Biochemist: The target is 2-amino-4-hydroxy-6-hydroxymethyldihydropteridine pyrophosphokinase from Porphyromonas macacae: MLYLGLGSNAGDREDNLRHSILLIEERVGSVAVCSDVIETEPWGYRSNNPYLNQVIGVESKKSPEEILLITQDIERRLGRTQKSISGVYNDRTVDIDLLIWDDRVVNQPHLQIPHPLMHLRSFVLEPLSSIAPDLVHPLLKKSMTDLYLSQQNDK

The starting minibinder is: SMNVSPREWARINREEFEELMRLFEAGEVTPMKIQNAMASLIGLFKALGDEEKVERIYELAEELEANLGDPEKIREIIEAAGEIAREADEALQ

Computed backbone of the complex, before any changes:
Amino acid sequence: MLYLGLGSNAGDREDNLRHSILLIEERVGSVAVCSDVIETEPWGYRSNNPYLNQVIGVESKKSPEEILLITQDIERRLGRTQKSISGVYNDRTVDIDLLIWDDRVVNQPHLQIPHPLMHLRSFVLEPLSSIAPDLVHPLLKKSMTDLYLSQQNDK
Amino acid sequence: SMNVSPREWARINREEFEELMRLFEAGEVTPMKIQNAMASLIGLFKALGDEEKVERIYELAEELEANLGDPEKIREIIEAAGEIAREADEALQ
């Protein structure tokens, strides 16, 4: 089971997440589970839009590298904010991150699995622990529930 | 499978942080892009076995999470991570 993080802070954010899931199911593999959508505070740097975040579990026979290329193409197709002359910041229609894939460890310049920062992100750990509470991080040797509780206590 | 040498990986990281700084100054970077560049830099130092650098980059990532409303702090974090990437590229030349 590969877990993907989804985020959207521009346009119809719920529809963007829904459309991403449809394209992932068509091009990456079967979507076996979806977390609830949570809303997180905007990143205060020049963005005024809160994020919607979600985690999904996907079964795929494709390689991690192949999946990364597909997710990047989905991000491009669902829309990009064009660079503005007036200094308007770049909101993203959708972000798709590869988080964790069973006990796999991948370390390439543009691809790390598990994602090295996933355990610092409540917007990842909250939805991920809700759908995969007992999944053990292959490097940190803690369950998603334990990682989420640890992150909450460090706040 | 394709393997990237530490030398080429460090150059990719340096170029990525140089581009991030330009985009940040233009108001065109997202925090996700910063974090993904930091993740790749963590990957490099894990491959090199440099635990001190890995720990330093994690500290910068924690500072980023704590300071998302402070553009000057974000700039300092990009600069600090970029310095680490540049030093690695120079050391592996």

Structural biologist: All the structures and binding effects we discuss are computed rather than measured.

Biochemist: The binder's A39, in helix 2, rests against target P116. Is A39Y predicted to enhance binding?

Structural biologist: No, it sharply reduces predicted binding. Tyrosine reaches target H115, P116 and L117, but the binder shifts, losing hydrogen bonds to target N107 and Q112. The ring is probably too bulky for this spot.

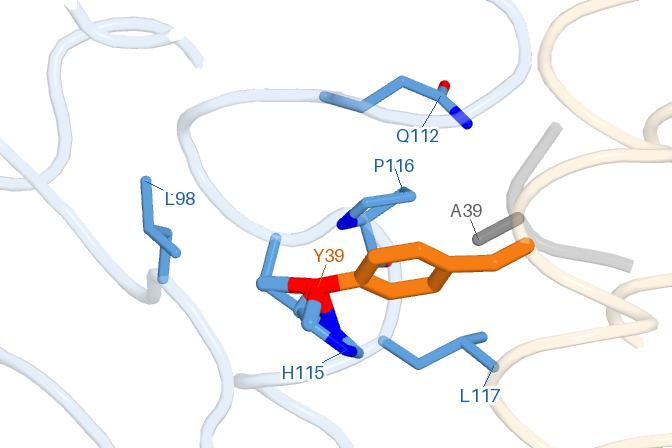
A39Y, with the old side chain gray, the new one orange, and target residues including H115, P116 and L117 blue. Only one of the repeated predictions is pictured each time, with dashes for its possible hydrogen bonds; only those that persist from model to model count as bonds in the text.

Biochemist: One turn along, the backbone of binder G43 hydrogen-bonds to target N107. Gain, loss or no change from G43S?

Structural biologist: A predicted loss. Serine leans on target Q112, and the N107 bond disappears. Lacking a side chain, glycine may let the helix approach more closely.

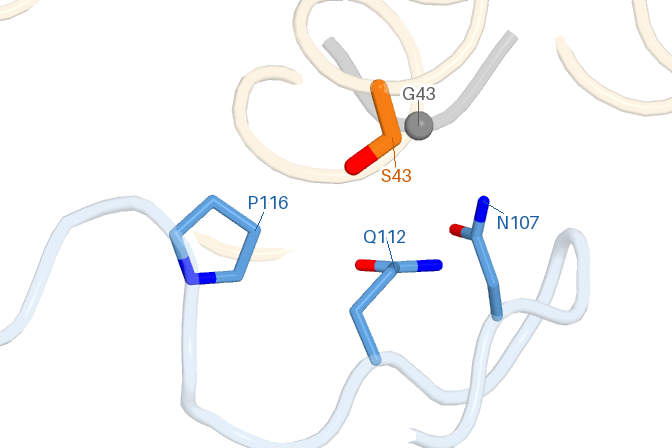
G43S beside target N107, Q112 and P116.

Biochemist: Binder I42, also in helix 2, contacts target P116. True or false: I42L strengthens binding.

Structural biologist: False; predicted binding gets weaker. Leucine still meets P116, but binder S40 and G43 lose their bonds to target Q112 and N107. Moving the side chain's branch point may unsettle the helix's fit.

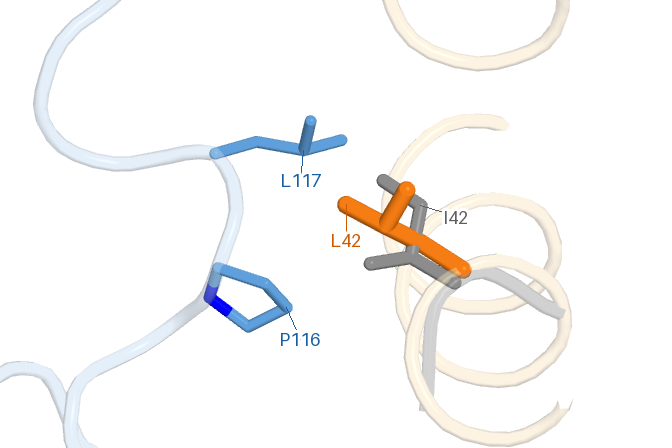
I42L with target P116 and L117.

Biochemist: Binder W9 in helix 1 covers target N107, Q108 and P109; M32 in helix 2 meets target D95; and loop residue L68 touches target W43, with backbone bonds to G44 and Y45. What's the verdict on W9F, M32L and L68K together?

Structural biologist: Unfavorable: weaker predicted binding, in a shifted pose. Phenylalanine keeps only target P109, and lysine loses the Y45 bond, although leucine adds target Y51 and F123. The smaller ring may cost useful coverage, but no mutation is isolated.

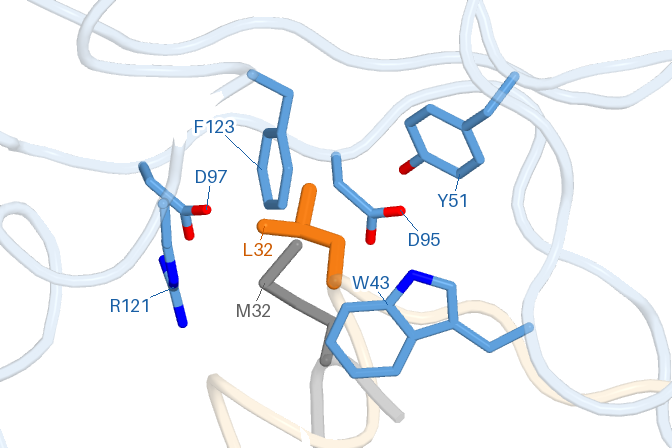
M32L among target residues including Y51, D95 and F123.

Biochemist: Binder loop residue E28 has a backbone bond to target N90, S40 bonds to target P109 and Q112, and I42 touches target P116. Report the expected outcome of E28D, S40T and I42L relative to the current lead.

Structural biologist: Likely impaired. Aspartate only grazes target Y89, threonine keeps P109 but loses Q112, and leucine moves to target L117. I42L is unfavorable alone, so it may contribute.

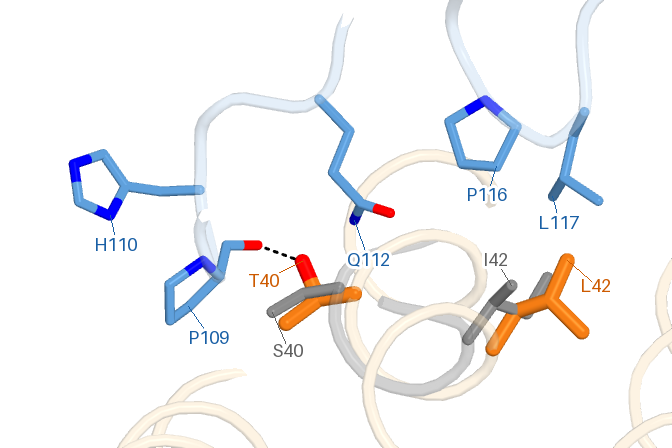
S40T and I42L near target P109, Q112, P116 and L117.

Biochemist: Binder F24 in helix 1 lies against target Y45 and bonds to it through the backbone, N36 in helix 2 hydrogen-bonds to target H115, and I42 meets target P116. What's the outcome of F24N, N36I and I42V?

Structural biologist: A large predicted reduction. The binder cannot be placed reliably, so its new contacts are unknown. Removing an aromatic ring and a hydrogen-bonding amide could both matter.

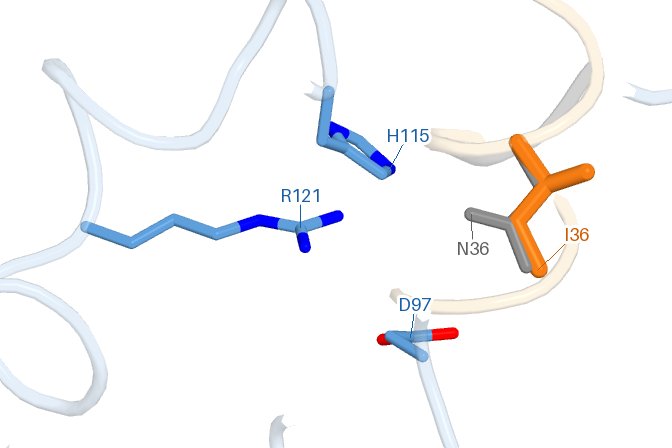
N36I overlaid on the earlier design's pose, with target D97, H115 and R121.

Biochemist: In binder helix 2, K33 sits near the similarly charged target R92, I42 touches target P116, and K46 brushes target N107 and L139. Does combining K33I, I42G and K46R enhance binding?

Structural biologist: No, predicted binding falls steeply, and no dependable pose emerges. Glycine removes a packing side chain and tends to destabilize helices, which might outweigh any relief of charge repulsion, but the three effects cannot be separated.

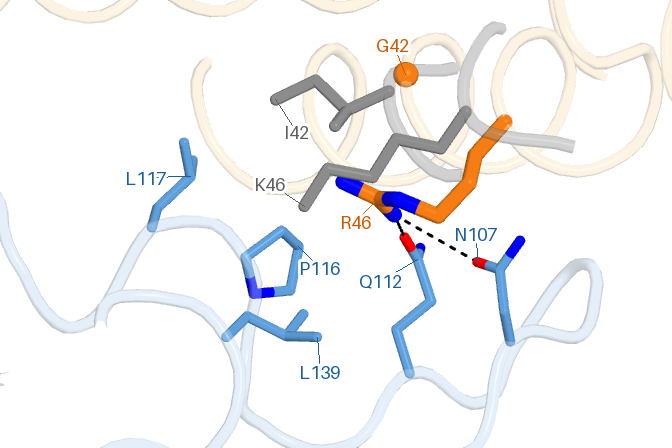
K46R and I42G near target N107, P116 and L139.

Biochemist: Binder A61, in helix 3, sits against target L117. Gain, loss or no change from A61S?

Structural biologist: Essentially no predicted change. Serine keeps that contact and seems small enough to fit. The starting design remains the current lead.

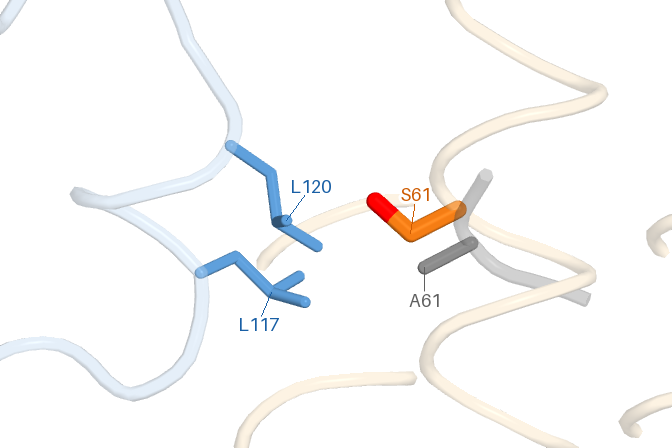
A61S beside target L117 and L120.

Biochemist: Binder V29, in the loop before helix 2, just grazes target Y45. True or false: V29P strengthens binding.

Structural biologist: True, predicted binding improves, and this becomes the current lead. Proline also only grazes Y45, while binder T30 gains contact with target R92, and binder Y58 with target P116. Proline's restricted backbone may hold the loop in a useful shape.

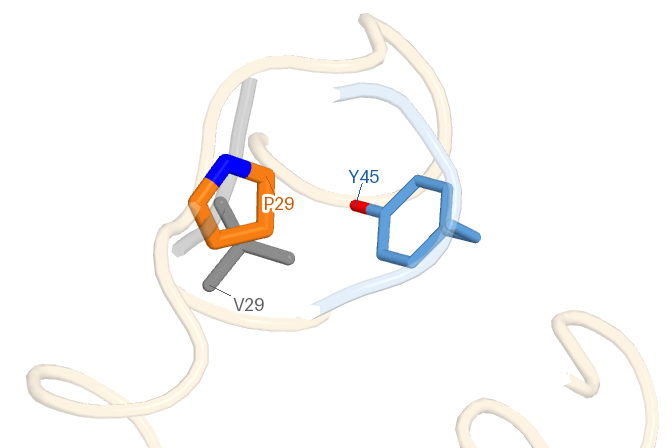
V29P next to target Y45.

Biochemist: Binder P71, in helix 4, rests on target Y45. What's the verdict on P71A?

Structural biologist: Favorable: stronger predicted binding, so it joins V29P in the current lead. Alanine keeps the contact, while binder P29 settles against Y45 and binder P31 against target Y51. Replacing proline here may let the neighboring segments seat better.

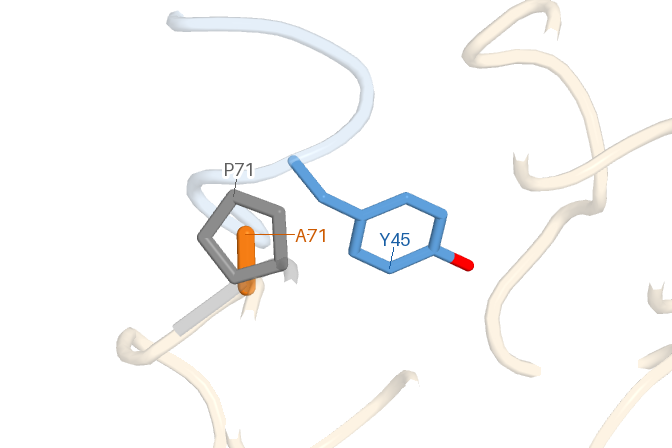
P71A next to target Y45.

Biochemist: Binder P29 now has both packing and a backbone hydrogen bond with target Y45. Report the expected outcome of P29A relative to the current lead.

Structural biologist: Likely much impaired. Alanine keeps the bond but loses the packing, and binder Q35 leaves target W43. Proline outperforms both valine and alanine, which suggests its ring helps shape this loop.

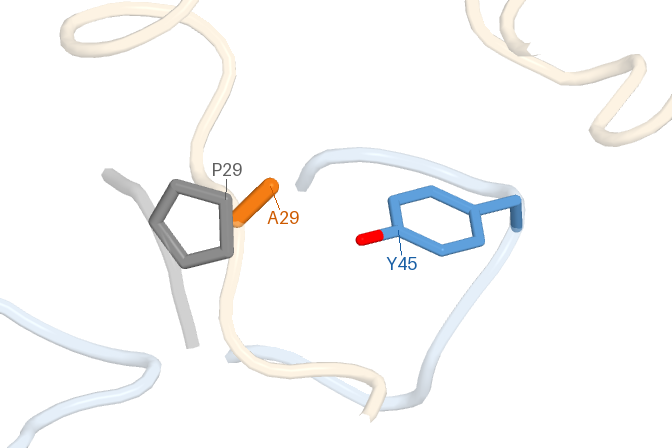
P29A next to target Y45.

Biochemist: Binder R7 and L23 in helix 1, and I57 in helix 3, make no lasting target contact. What's the outcome of R7E, L23E and I57V?

Structural biologist: A large predicted reduction. The replacements make no lasting contact either. Binder P29 loses its hold on target Y45, while binder F24 gains a backbone bond to target R46. The effect looks indirect, and the contacts don't identify its source.

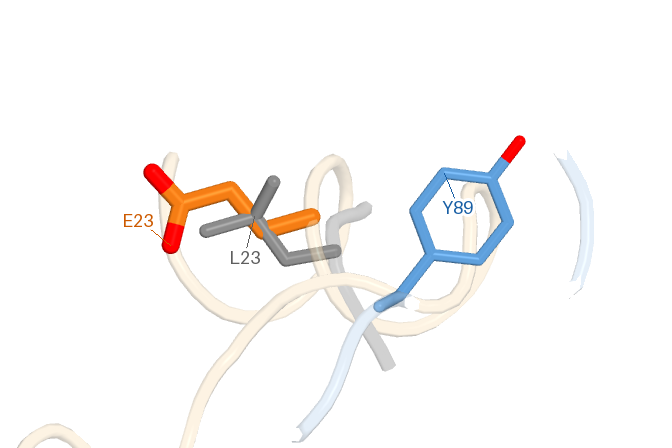
L23E shown with target Y89.

Biochemist: Binder E65, in helix 3, lies against target L120. Does E65H enhance binding?

Structural biologist: No, it reduces predicted binding. Histidine still touches L120, so the contacts offer little explanation. A rigid ring may fit less well than a flexible chain.

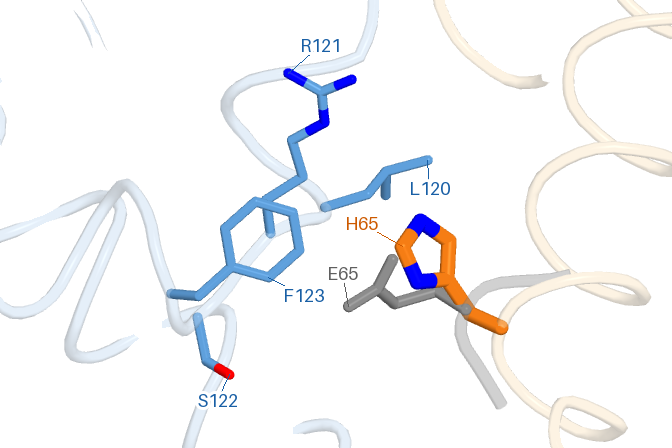
E65H near target L120, R121, S122 and F123.

Biochemist: Binder loop residue T30 contacts target R92. Gain, loss or no change from T30D?

Structural biologist: A large predicted loss. Aspartate touches R92 without forming a salt bridge. Binder P29 loses its bond to target Y45, and binder P31 and M32 lose target Y51 and D97, respectively. Threonine may support the turn into helix 2.

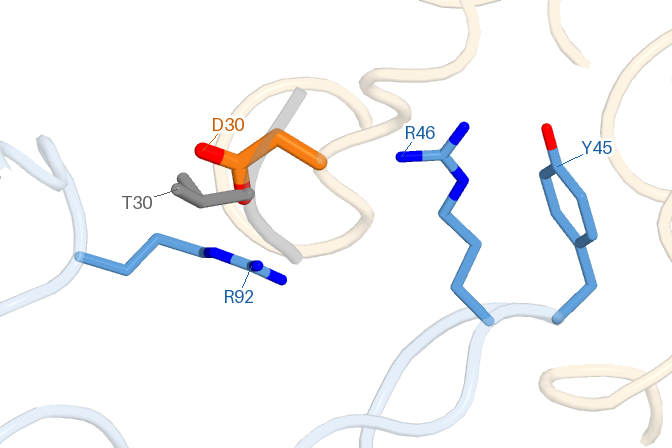
T30D with target Y45, R46 and R92.

Biochemist: Binder G43 still has its backbone bond to target N107. True or false: G43S strengthens binding in the current lead.

Structural biologist: False; predicted binding gets much weaker. Serine only skims target N107, Q112 and P116, and binder I42 loses its contact with P116. Two backgrounds now suggest there is little room for a side chain here.

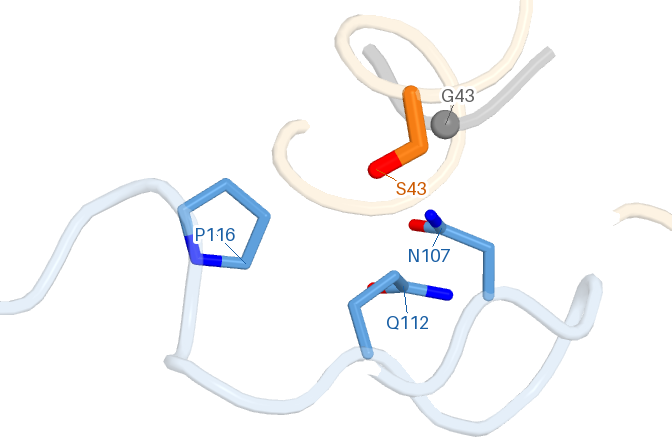
G43S with target N107, Q112 and P116.

Biochemist: Binder L23 and E25 in helix 1 have no persistent target contact, while E65 touches target L120. What's the verdict on L23E, E25D and E65Q?

Structural biologist: Favorable: stronger predicted binding, and all three enter the current lead. Glutamine keeps the L120 contact, the other two remain off the interface, and binder K33 is no longer close to target R92. A neutral amide may suit a leucine neighbor better than a charge does, but no single mutation can take the credit. Evidently L23E is tolerated in this combination.

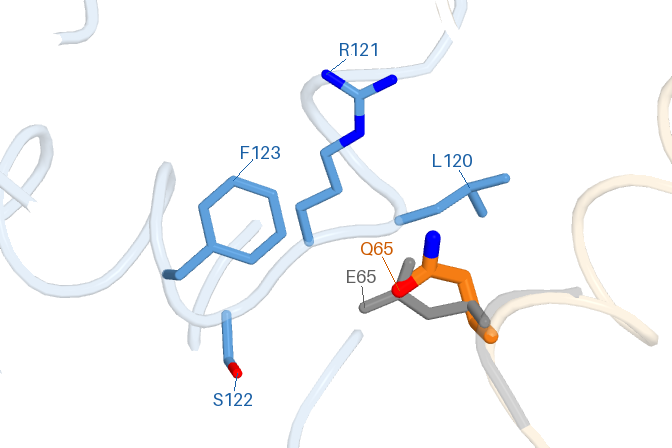
E65Q near target L120, R121, S122 and F123.

Biochemist: Binder A61 still sits against target L117. Report the expected outcome of A61L relative to the current lead.

Structural biologist: Likely severely impaired. Leucine keeps L117, but binder P29, P31 and M32 lose interactions with target Y45, Y51 and D97. Since serine is tolerated, the extra bulk probably disturbs how the binder sits.

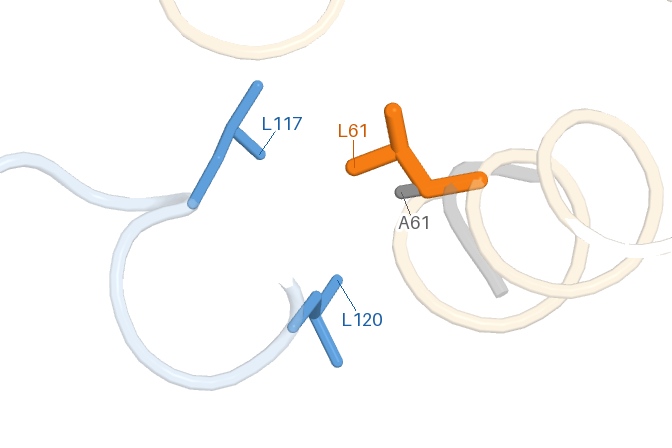
A61L beside target L117 and L120.

Biochemist: Binder M32 now lies against target D95 and D97. What's the outcome of M32R?

Structural biologist: A large predicted reduction. Arginine forms salt bridges with target E75, D95 and D97 and hydrogen-bonds to the backbone of target I96, yet binder I34 loses target W43 and Y45. The new pairings may not repay that lost packing and the cost of stripping water from charged groups.

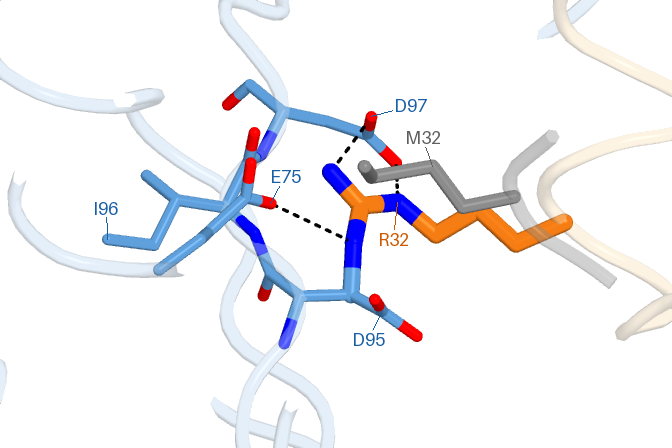
M32R among target E75, D95, I96 and D97.

Biochemist: Which design is best overall?

Structural biologist: The one carrying L23E, E25D, V29P, E65Q and P71A. It has a confidently modelled interface and is predicted to bind far better than the start: SMNVSPREWARINREEFEELMREFDAGEPTPMKIQNAMASLIGLFKALGDEEKVERIYELAEELQANLGDAEKIREIIEAAGEIAREADEALQ

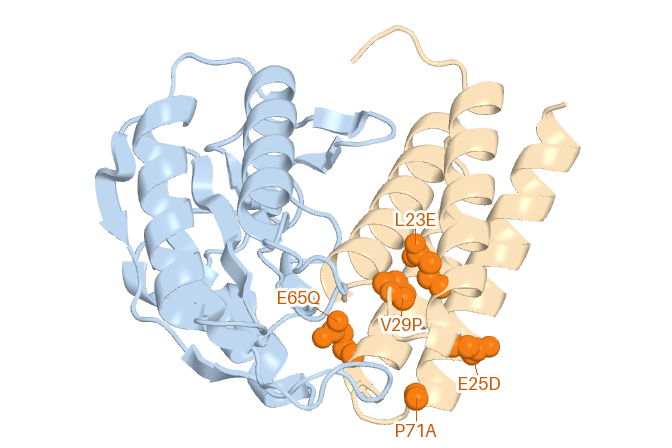
The final complex, with the target pale blue, the binder pale orange and the changed side chains as orange spheres.

Biochemist: What does this target want from a binder?

Structural biologist: The predictions favor nonpolar packing around the target's W43 and Y45 loop, supplied by binder F24, P31, I34, L64, L68, A71 and I74, with proline at 29 and threonine at 30 apparently shaping the approach. Binder W9 covers target N107 through P109.

Around target P116 and L117, they favor small residues at binder positions 39 and 61 and isoleucine at 42, alongside the ring of Y58. Binder Q35, N36, S40 and G43 provide hydrogen bonds to target R121, H115, P109 and N107, respectively. Flexible, uncharged side chains suit binder position 32, against target D95 and D97, and possibly 65, against target L120.

They disfavor bulk at binder positions 39 and 61, even serine at 43, histidine at 65, and charges at 30 or 32, however complementary the nearby target residues look.